# Tuning a minibinder against a putative bacterial acetyltransferase

The starting design is a 68-residue minibinder that lays two helices against a putative acetyltransferase from bacteria. Every structure and every effect on binding here is a computer prediction, not a measurement.

Target sequence: MLTFRRAEERDRQAILDISAGVDVFTEEEVETVDELLDCFLHKPDQEDYLFFVACAEPHRAGGDDGQVLGFICVGPTALTDRTYDLYWIAVNKQQHNKGVGRQLLSYTEDYLRSQGVRVIVLETSGTAPYDPTRAFYERVGYEGHLAARDYYRDGDDLWIYAKHLQHRGS

Starting design: MSEEQIKLIEERRAEWHEAWAEVRRLKARNEEIEASGGEPTDEQEAELNAAVRVLMKAHGMYPAAKMS

Structure prediction before any mutation:
Amino acid sequence: MLTFRRAEERDRQAILDISAGVDVFTEEEVETVDELLDCFLHKPDQEDYLFFVACAEPHRAGGDDGQVLGFICVGPTALTDRTYDLYWIAVNKQQHNKGVGRQLLSYTEDYLRSQGVRVIVLETSGTAPYDPTRAFYERVGYEGHLAARDYYRDGDDLWIYAKHLQHRGS
Amino acid sequence: MSEEQIKLIEERRAEWHEAWAEVRRLKARNEEIEASGGEPTDEQEAELNAAVRVLMKAHGMYPAAKMS
């Protein structure tokens, strides 16, 4: 069973380790995550952007009690009425394909829905290395659209994925 | 990769570094205020938070430049 909460200072090293395990991240990109996390941890109760973590169930007698398995970053999209960007979601590679990412995203969506958020959006590549990423979002109910061909470079298209959080017809 | 695509990637890298520099600048300013015994104003906190979101967006939009 997983638990979910805002990131805390004790999570810092685990979040950095997860970030460093991302195959496409450089050391500079990991430093950027640390810088952004440091800003969040200084004022963790603000609502202008959010870090959440997924943790293993607490162990009563030591061991990996409360191990951080993944993290997610979200924040409001400028010039919109309650649309949020999903900036990043990352899961410890040893926990891949165990539903950690899906559950962490579901928790985050439920929180944002409770805050009146209408839409979550994200942008990603259309190239083959990102096929698993696009498939993940489609499986969890995001709708993807080709937004611009060759946006990043020749053969590397911009895809936008979105999910509506408010299902009421009223 | 065309010369135009290389230039676009380099421009995006520069934008990312500029966004990162802005976060560092505003963070250092707010920390200096606190070190002197003060507290950043709501406007100063909002300024930092806006810069953080700019950097987060730039970081999340930077995958193609790191595939090499």

The binder's first helix follows an acidic target helix, with W16 and W20 resting against the target's E28 and T32, and K27 pairing with its E35 and D38. The second helix sets V52, L55 and M56 into a mostly hydrophobic patch around target L36.

## Q5K, V52I and M61L

Binder Q5 lies against target R153 and hydrogen-bonds to the D154 backbone. V52 meets the target's L36, C39 and Y49, and M61 its E123 and Y151. Per the model, the triple mutation probably lowers affinity sharply.

The variant cannot be placed reliably on the target, and no single mutation can be blamed. The starting design remains the running best.

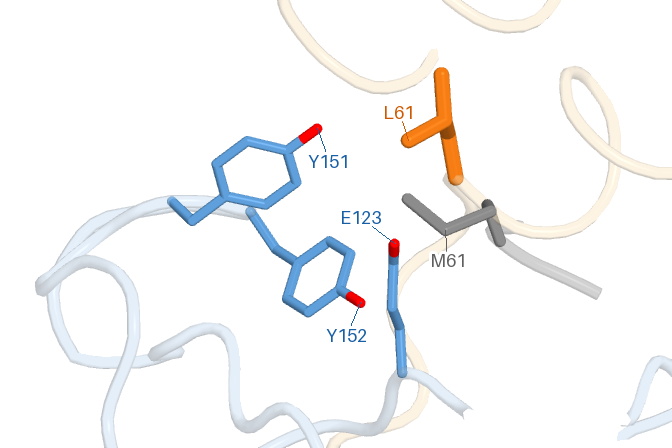
M61L overlaid on the earlier pose near target E123, Y151 and Y152, with the old side chain gray, the new one orange and target residues blue. These views use one predicted model apiece and draw its polar contacts as dashes; the description keeps to bonds found in a majority of the models.

## V52T

This variant changes only the valine against target L36, C39 and Y49. Its predicted association is strongly disfavored relative to the running best.

No dependable pose emerges. Threonine swaps a methyl for a hydroxyl, which may be costly to bury in the starting pose.

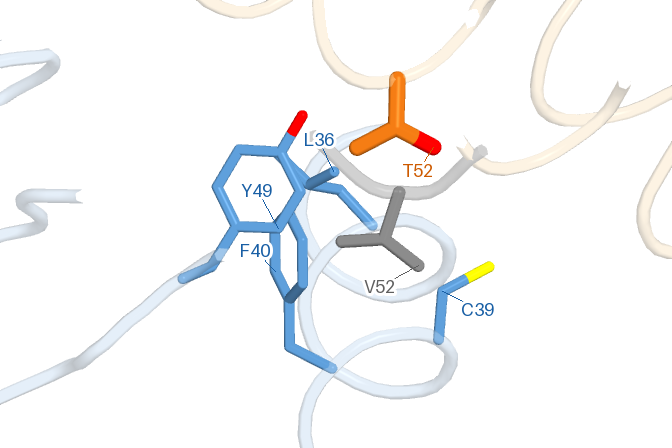
V52T beside target L36, C39, F40 and Y49.

## P63Y

Binder P63, in the second helix, only grazes target Y130. With tyrosine here, predicted affinity rises, and the variant becomes the running best.

The binder shifts, setting Y63 against target F25 and A90. Its L8 reaches target P129 and Y130, while its K27 lets go of target D38. The larger ring probably covers hydrophobic surface that proline could not reach, and removing proline may also ease the helix.

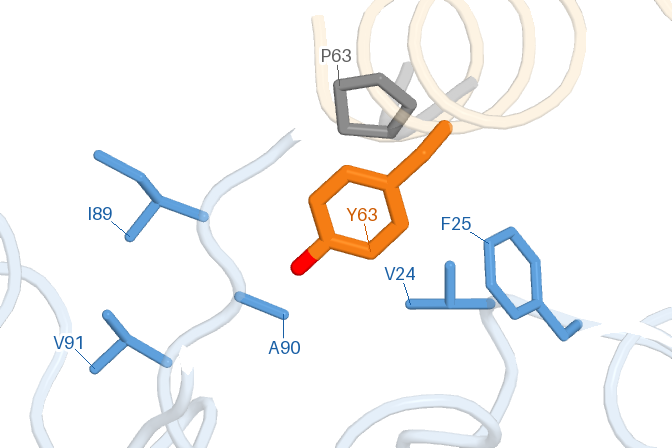
P63Y among target V24, F25, I89, A90 and V91, with the old binder overlaid on the new pose.

## W16Y, H59F and M67L

Binder W16 covers target E28, E29 and T32, H59 sits against target T32 and W88, and M67 brushes target H96. The computed binding outlook for changing all three is likely neutral, so the running best stands.

Y16 keeps a hydrogen bond to target T32 but loses E28. F59 adds target E29 and V33, and L67 finds target V22. Gains and losses may cancel.

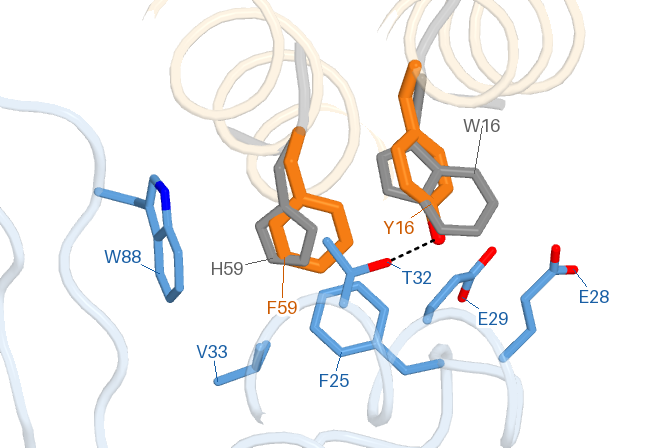
H59F and W16Y with target F25, E28, E29, T32, V33 and W88.

## H17K

In the first helix, H17 now makes only glancing contact with target E28. The model suggests that lysine leaves affinity about where it is.

Despite its complementary charge, K17 also just skims that glutamate. The mutation is not kept.

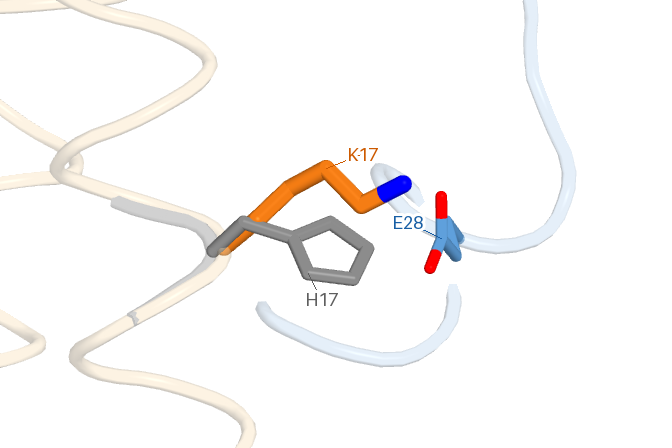
H17K next to target E28.

## H59F

Here the histidine against target T32 and W88 changes by itself. Modelled association is on par with the running best, which stays in place.

F59 extends to target F25, E29 and V33, and nearby polar contacts reshuffle, with binder R13 losing its salt bridge to target E29. Broader packing alone brings no clear predicted gain.

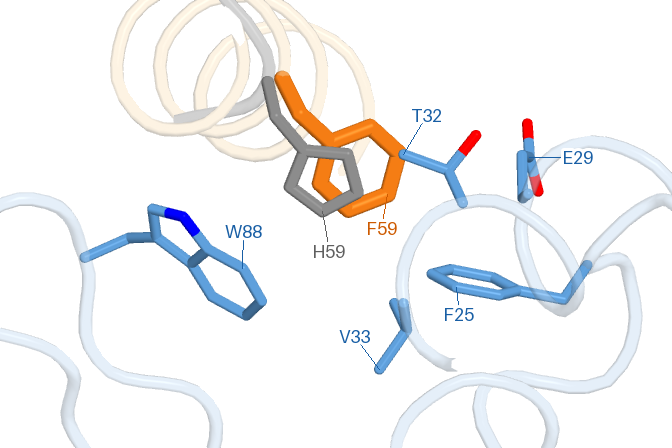
H59F among target F25, E29, T32, V33 and W88.

## H17F

The histidine skimming target E28 now becomes phenylalanine. Expected affinity falls relative to the running best.

F17 lies against target E28 and E29, while binder L8 leaves target Y130 and binder K57 loses its salt bridge to target D85. A nonpolar ring is probably a poor neighbor for carboxylates, shielding them from water without offering a partner.

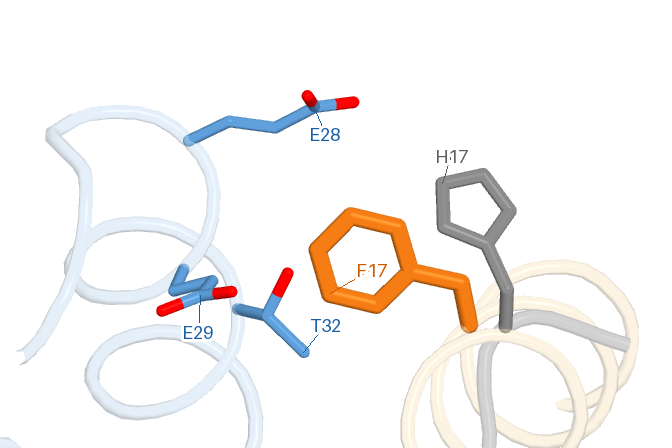
H17F near target E28, E29 and T32.

## E15I

Binder E15 forms a salt bridge from the first helix to target R153. With isoleucine, the predicted effect on binding is likely neutral, and E15 stays.

I15 has no lasting target contact, but a close approach between binder R12 and target R153 also disappears. Relief of that repulsion may offset the lost bridge.

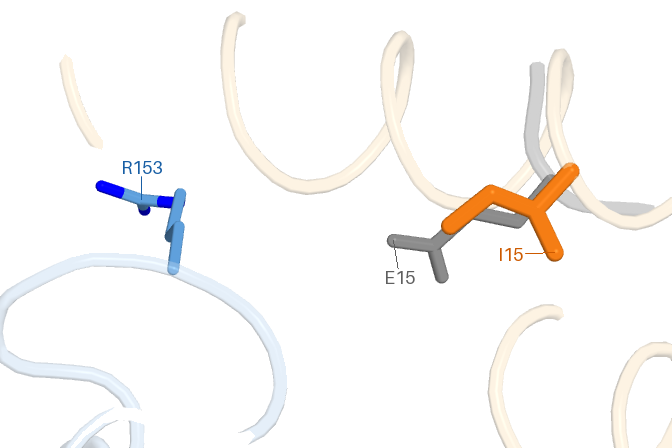
E15I and target R153.

## K27M

In the running best, binder K27 pairs with target E35. Per the model, methionine probably does not alter affinity, and the lysine remains.

M27 finds no steady partner. Binder W20 gains target L36 while binder L55 loses target T32. The salt bridge appears dispensable in this design.

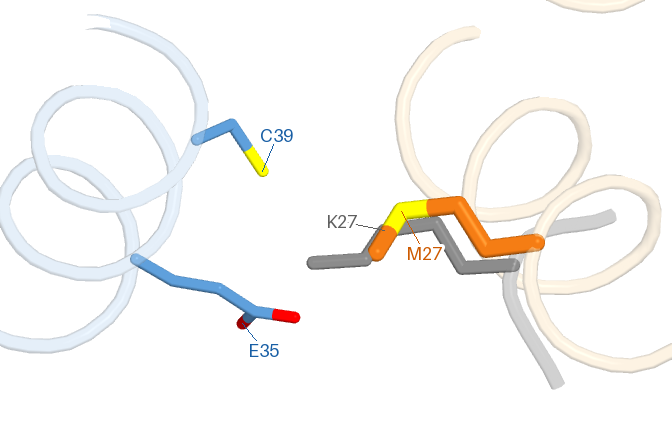
K27M near target E35 and C39.

## V52N

Since the pose shifted, binder V52 rests only on target Y49. With asparagine, computed association matches the running best, which keeps its valine.

N52 holds the same contact. The earlier threonine result therefore cannot mean that polar residues are barred here. The position may be less buried in the new pose.

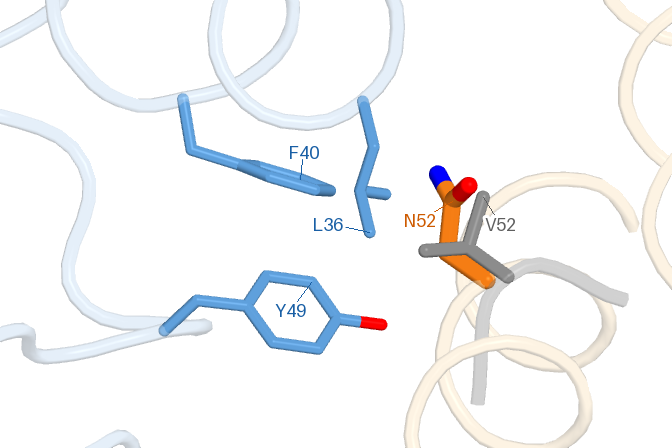
V52N beside target L36, F40 and Y49.

## H17K, H59F and A65G

Binder H17 grazes target E28, H59 meets target T32 and W88, and A65 leans on target Y130. For this variant, predicted affinity rises greatly, and all three mutations are carried forward.

K17 now forms a salt bridge with target E28, and F59 nestles among target F25, E29, T32, V33 and W88. G65 hardly reaches the target, while binder K27 regains target D38. H17K and H59F were each neutral alone, so glycine may let them settle into place, but no variant separates its role from their pairing.

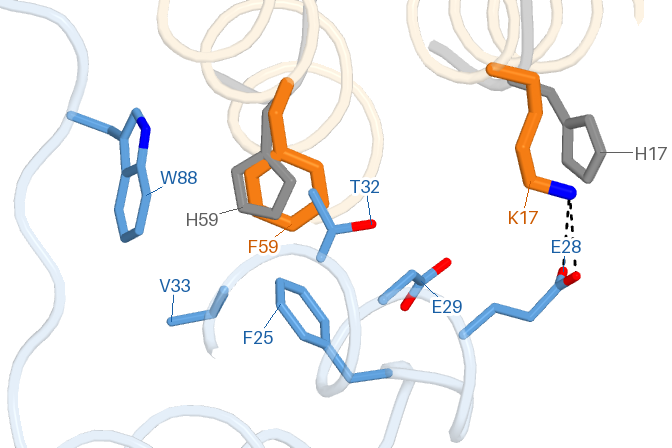
H59F and H17K with target F25, E28, E29, T32, V33 and W88.

## Q5R, L55E and K66I

Binder Q5 touches target P129, and L55 lies on target T32 and L36. K66 hydrogen-bonds to the target's V24 backbone and pairs with its E29. The modelled binding outlook for this trio is strongly negative.

There is no trustworthy pose to inspect. Placing a carboxylate against a leucine on an acidic helix and removing a salt bridge are both plausible costs.

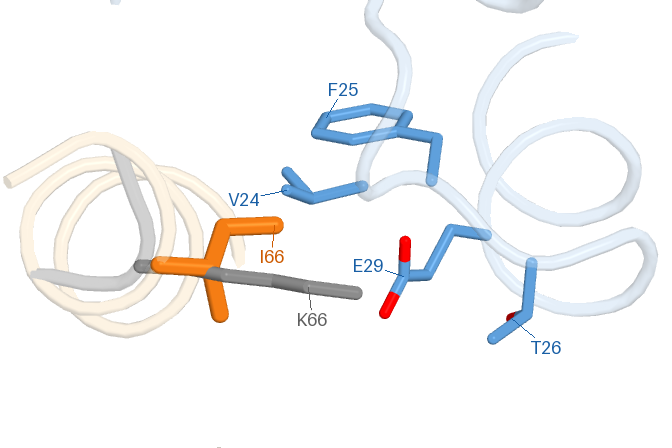
K66I overlaid on the earlier pose near target V24, F25, T26 and E29.

## W20R, Y63H and G65A

Binder W20 covers target E28, E31 and T32 and hydrogen-bonds to E35. Y63 sits against target F25 and W88, and G65 skims target P129 and Y130. The model indicates that these mutations together probably cause a large loss of affinity.

R20 forms salt bridges with target E28, E31 and E35, and A65 returns to target Y130. However, H63 loses target W88, and binder K27 and E34 lose their links to target E35 and H42. Those losses may outweigh the new bridges, though the responsible mutation is unclear.

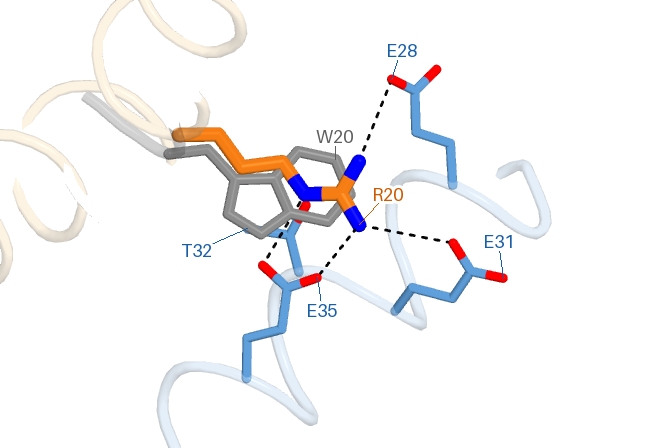
W20R facing target E28, E31, T32 and E35.

## K27I, F59E and A64V

Binder K27 pairs with target E35 and D38, F59 occupies the pocket around target F25, V33 and W88, and A64 touches target Y130. The variant's predicted association is heavily disfavored relative to the running best.

No convincing pose is found. F59E is a natural suspect, since it puts negative charge in a largely nonpolar pocket beside target E29, but the other mutations could contribute.

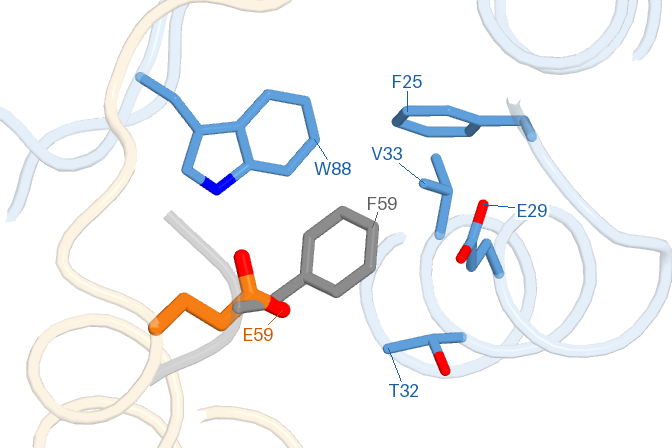
F59E overlaid on the earlier pose among target F25, E29, T32, V33 and W88.

## K27R

The lysine that bridges to target E35 and D38 and touches C39 becomes arginine. Computed affinity falls steeply.

R27 keeps those partners, so its own contacts do not explain the result. Farther along, binder E34 and E45 lose their links to target H42 and K43, hinting that this end of the interface is disturbed.

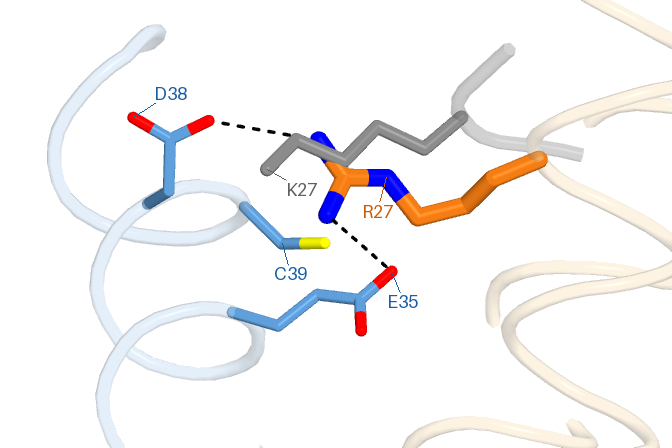
K27R with target E35, D38 and C39.

## Y62I

Binder Y62, in the second helix, lies against target E29 and hydrogen-bonds to it. For isoleucine, the predicted binding outlook is likely much worse.

I62 contacts target F25 instead. Binder W16 also leaves target T32, and K17 loses its bridge to target E28. The tyrosine's reach and hydroxyl may help keep both binder helices aligned on the acidic surface.

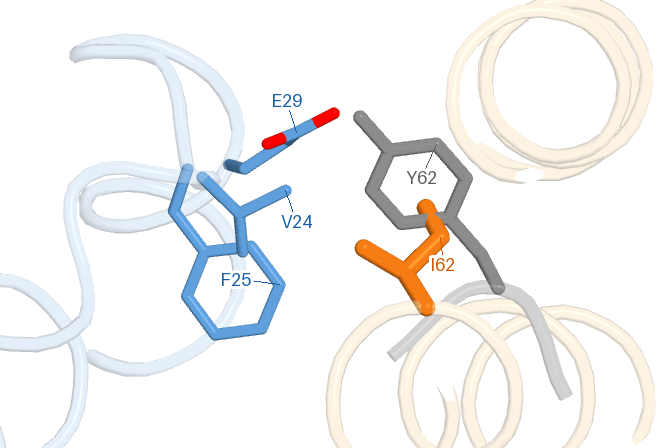
Y62I near target V24, F25 and E29.

## W20R, K27R and M56L

Binder W20 and K27 line the target's acidic helix from E28 to C39, while M56 sits among target L36, F51, C73 and Y87. Per the model, this combination probably boosts affinity, and it becomes the running best.

R20 bridges to target E28, E31 and E35, and R27 to target D38. L56 keeps methionine's contacts and adds target Y49. Both arginines appeared earlier in variants predicted to be far worse, so context seems to matter. They may divide the acidic surface better together, or leucine may improve the seating, but M56L is never tested alone.

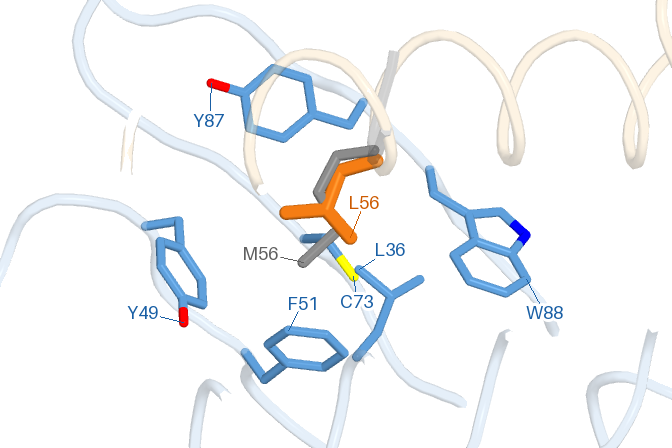
M56L among target L36, Y49, F51, C73, Y87 and W88.

## R27S, L55I and M67Q

Binder R27 engages target D38 and C39, L55 rests on target T32 and L36, and M67 touches target F25. With all three changed, association is expected to be far less favorable than for the running best.

The pose shifts. S27 loses the salt bridge, I55 keeps only target L36, and Q67 moves to target F136. Binder Q5, L8 and E11 also lose contacts. Weakening several footholds at once may let the binder slide.

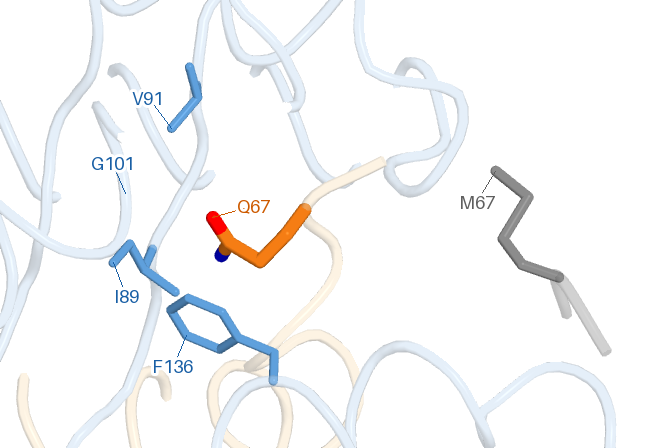
M67Q near target I89, V91, G101 and F136, with the old binder overlaid on the new pose.

## The final design

The overall best carries H17K, W20R, K27R, M56L, H59F, P63Y and A65G. Its interface is modelled with confidence, and its predicted binding is far better than the starting design's.

Final sequence: MSEEQIKLIEERRAEWKEARAEVRRLRARNEEIEASGGEPTDEQEAELNAAVRVLLKAFGMYYAGKMS

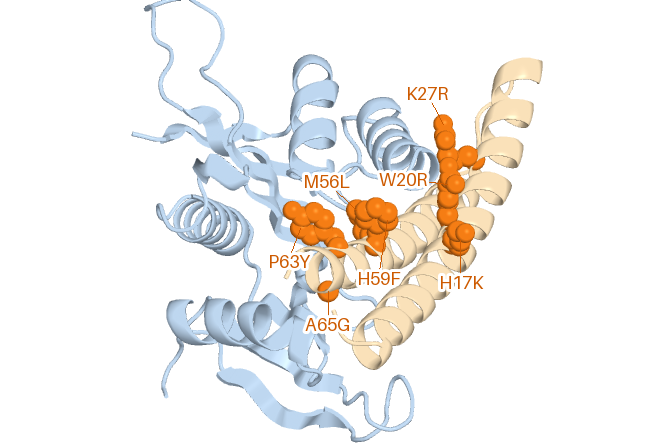
The final complex, with the target pale blue, the binder pale orange and side chains that differ from the start as orange spheres.

## What this target wants

The predictions favor a hydrophobic center on the binder's second helix: leucines at 55 and 56 against the patch around target L36, and aromatic rings at 59 and 63 against target F25 and W88. Tyrosine at 63 has the most direct support, as the only single mutation predicted to help. Tyrosine at 62, hydrogen-bonded to target E29, is strongly preferred to isoleucine.

Around that center, they favor positive side chains facing the target's acids. Binder K17, R20, R27 and K66 meet the target stretch from E28 to D38, and binder K57 meets target D85 and E123. Charge matching alone is not enough, since the mutations at 17, 20 and 27 appear in improved designs only in combination, as do L56, F59 and G65. Binder position 15 can spare its charge, while the tolerance of 52 seems to depend on the pose.

The predictions argue against phenylalanine at binder position 17 and, less directly, against acidic residues at 55 or 59. They also caution against assuming that a conservative swap is safe: arginine at 27 is strongly disfavored as a lone mutation, yet belongs to the best design alongside R20 and L56.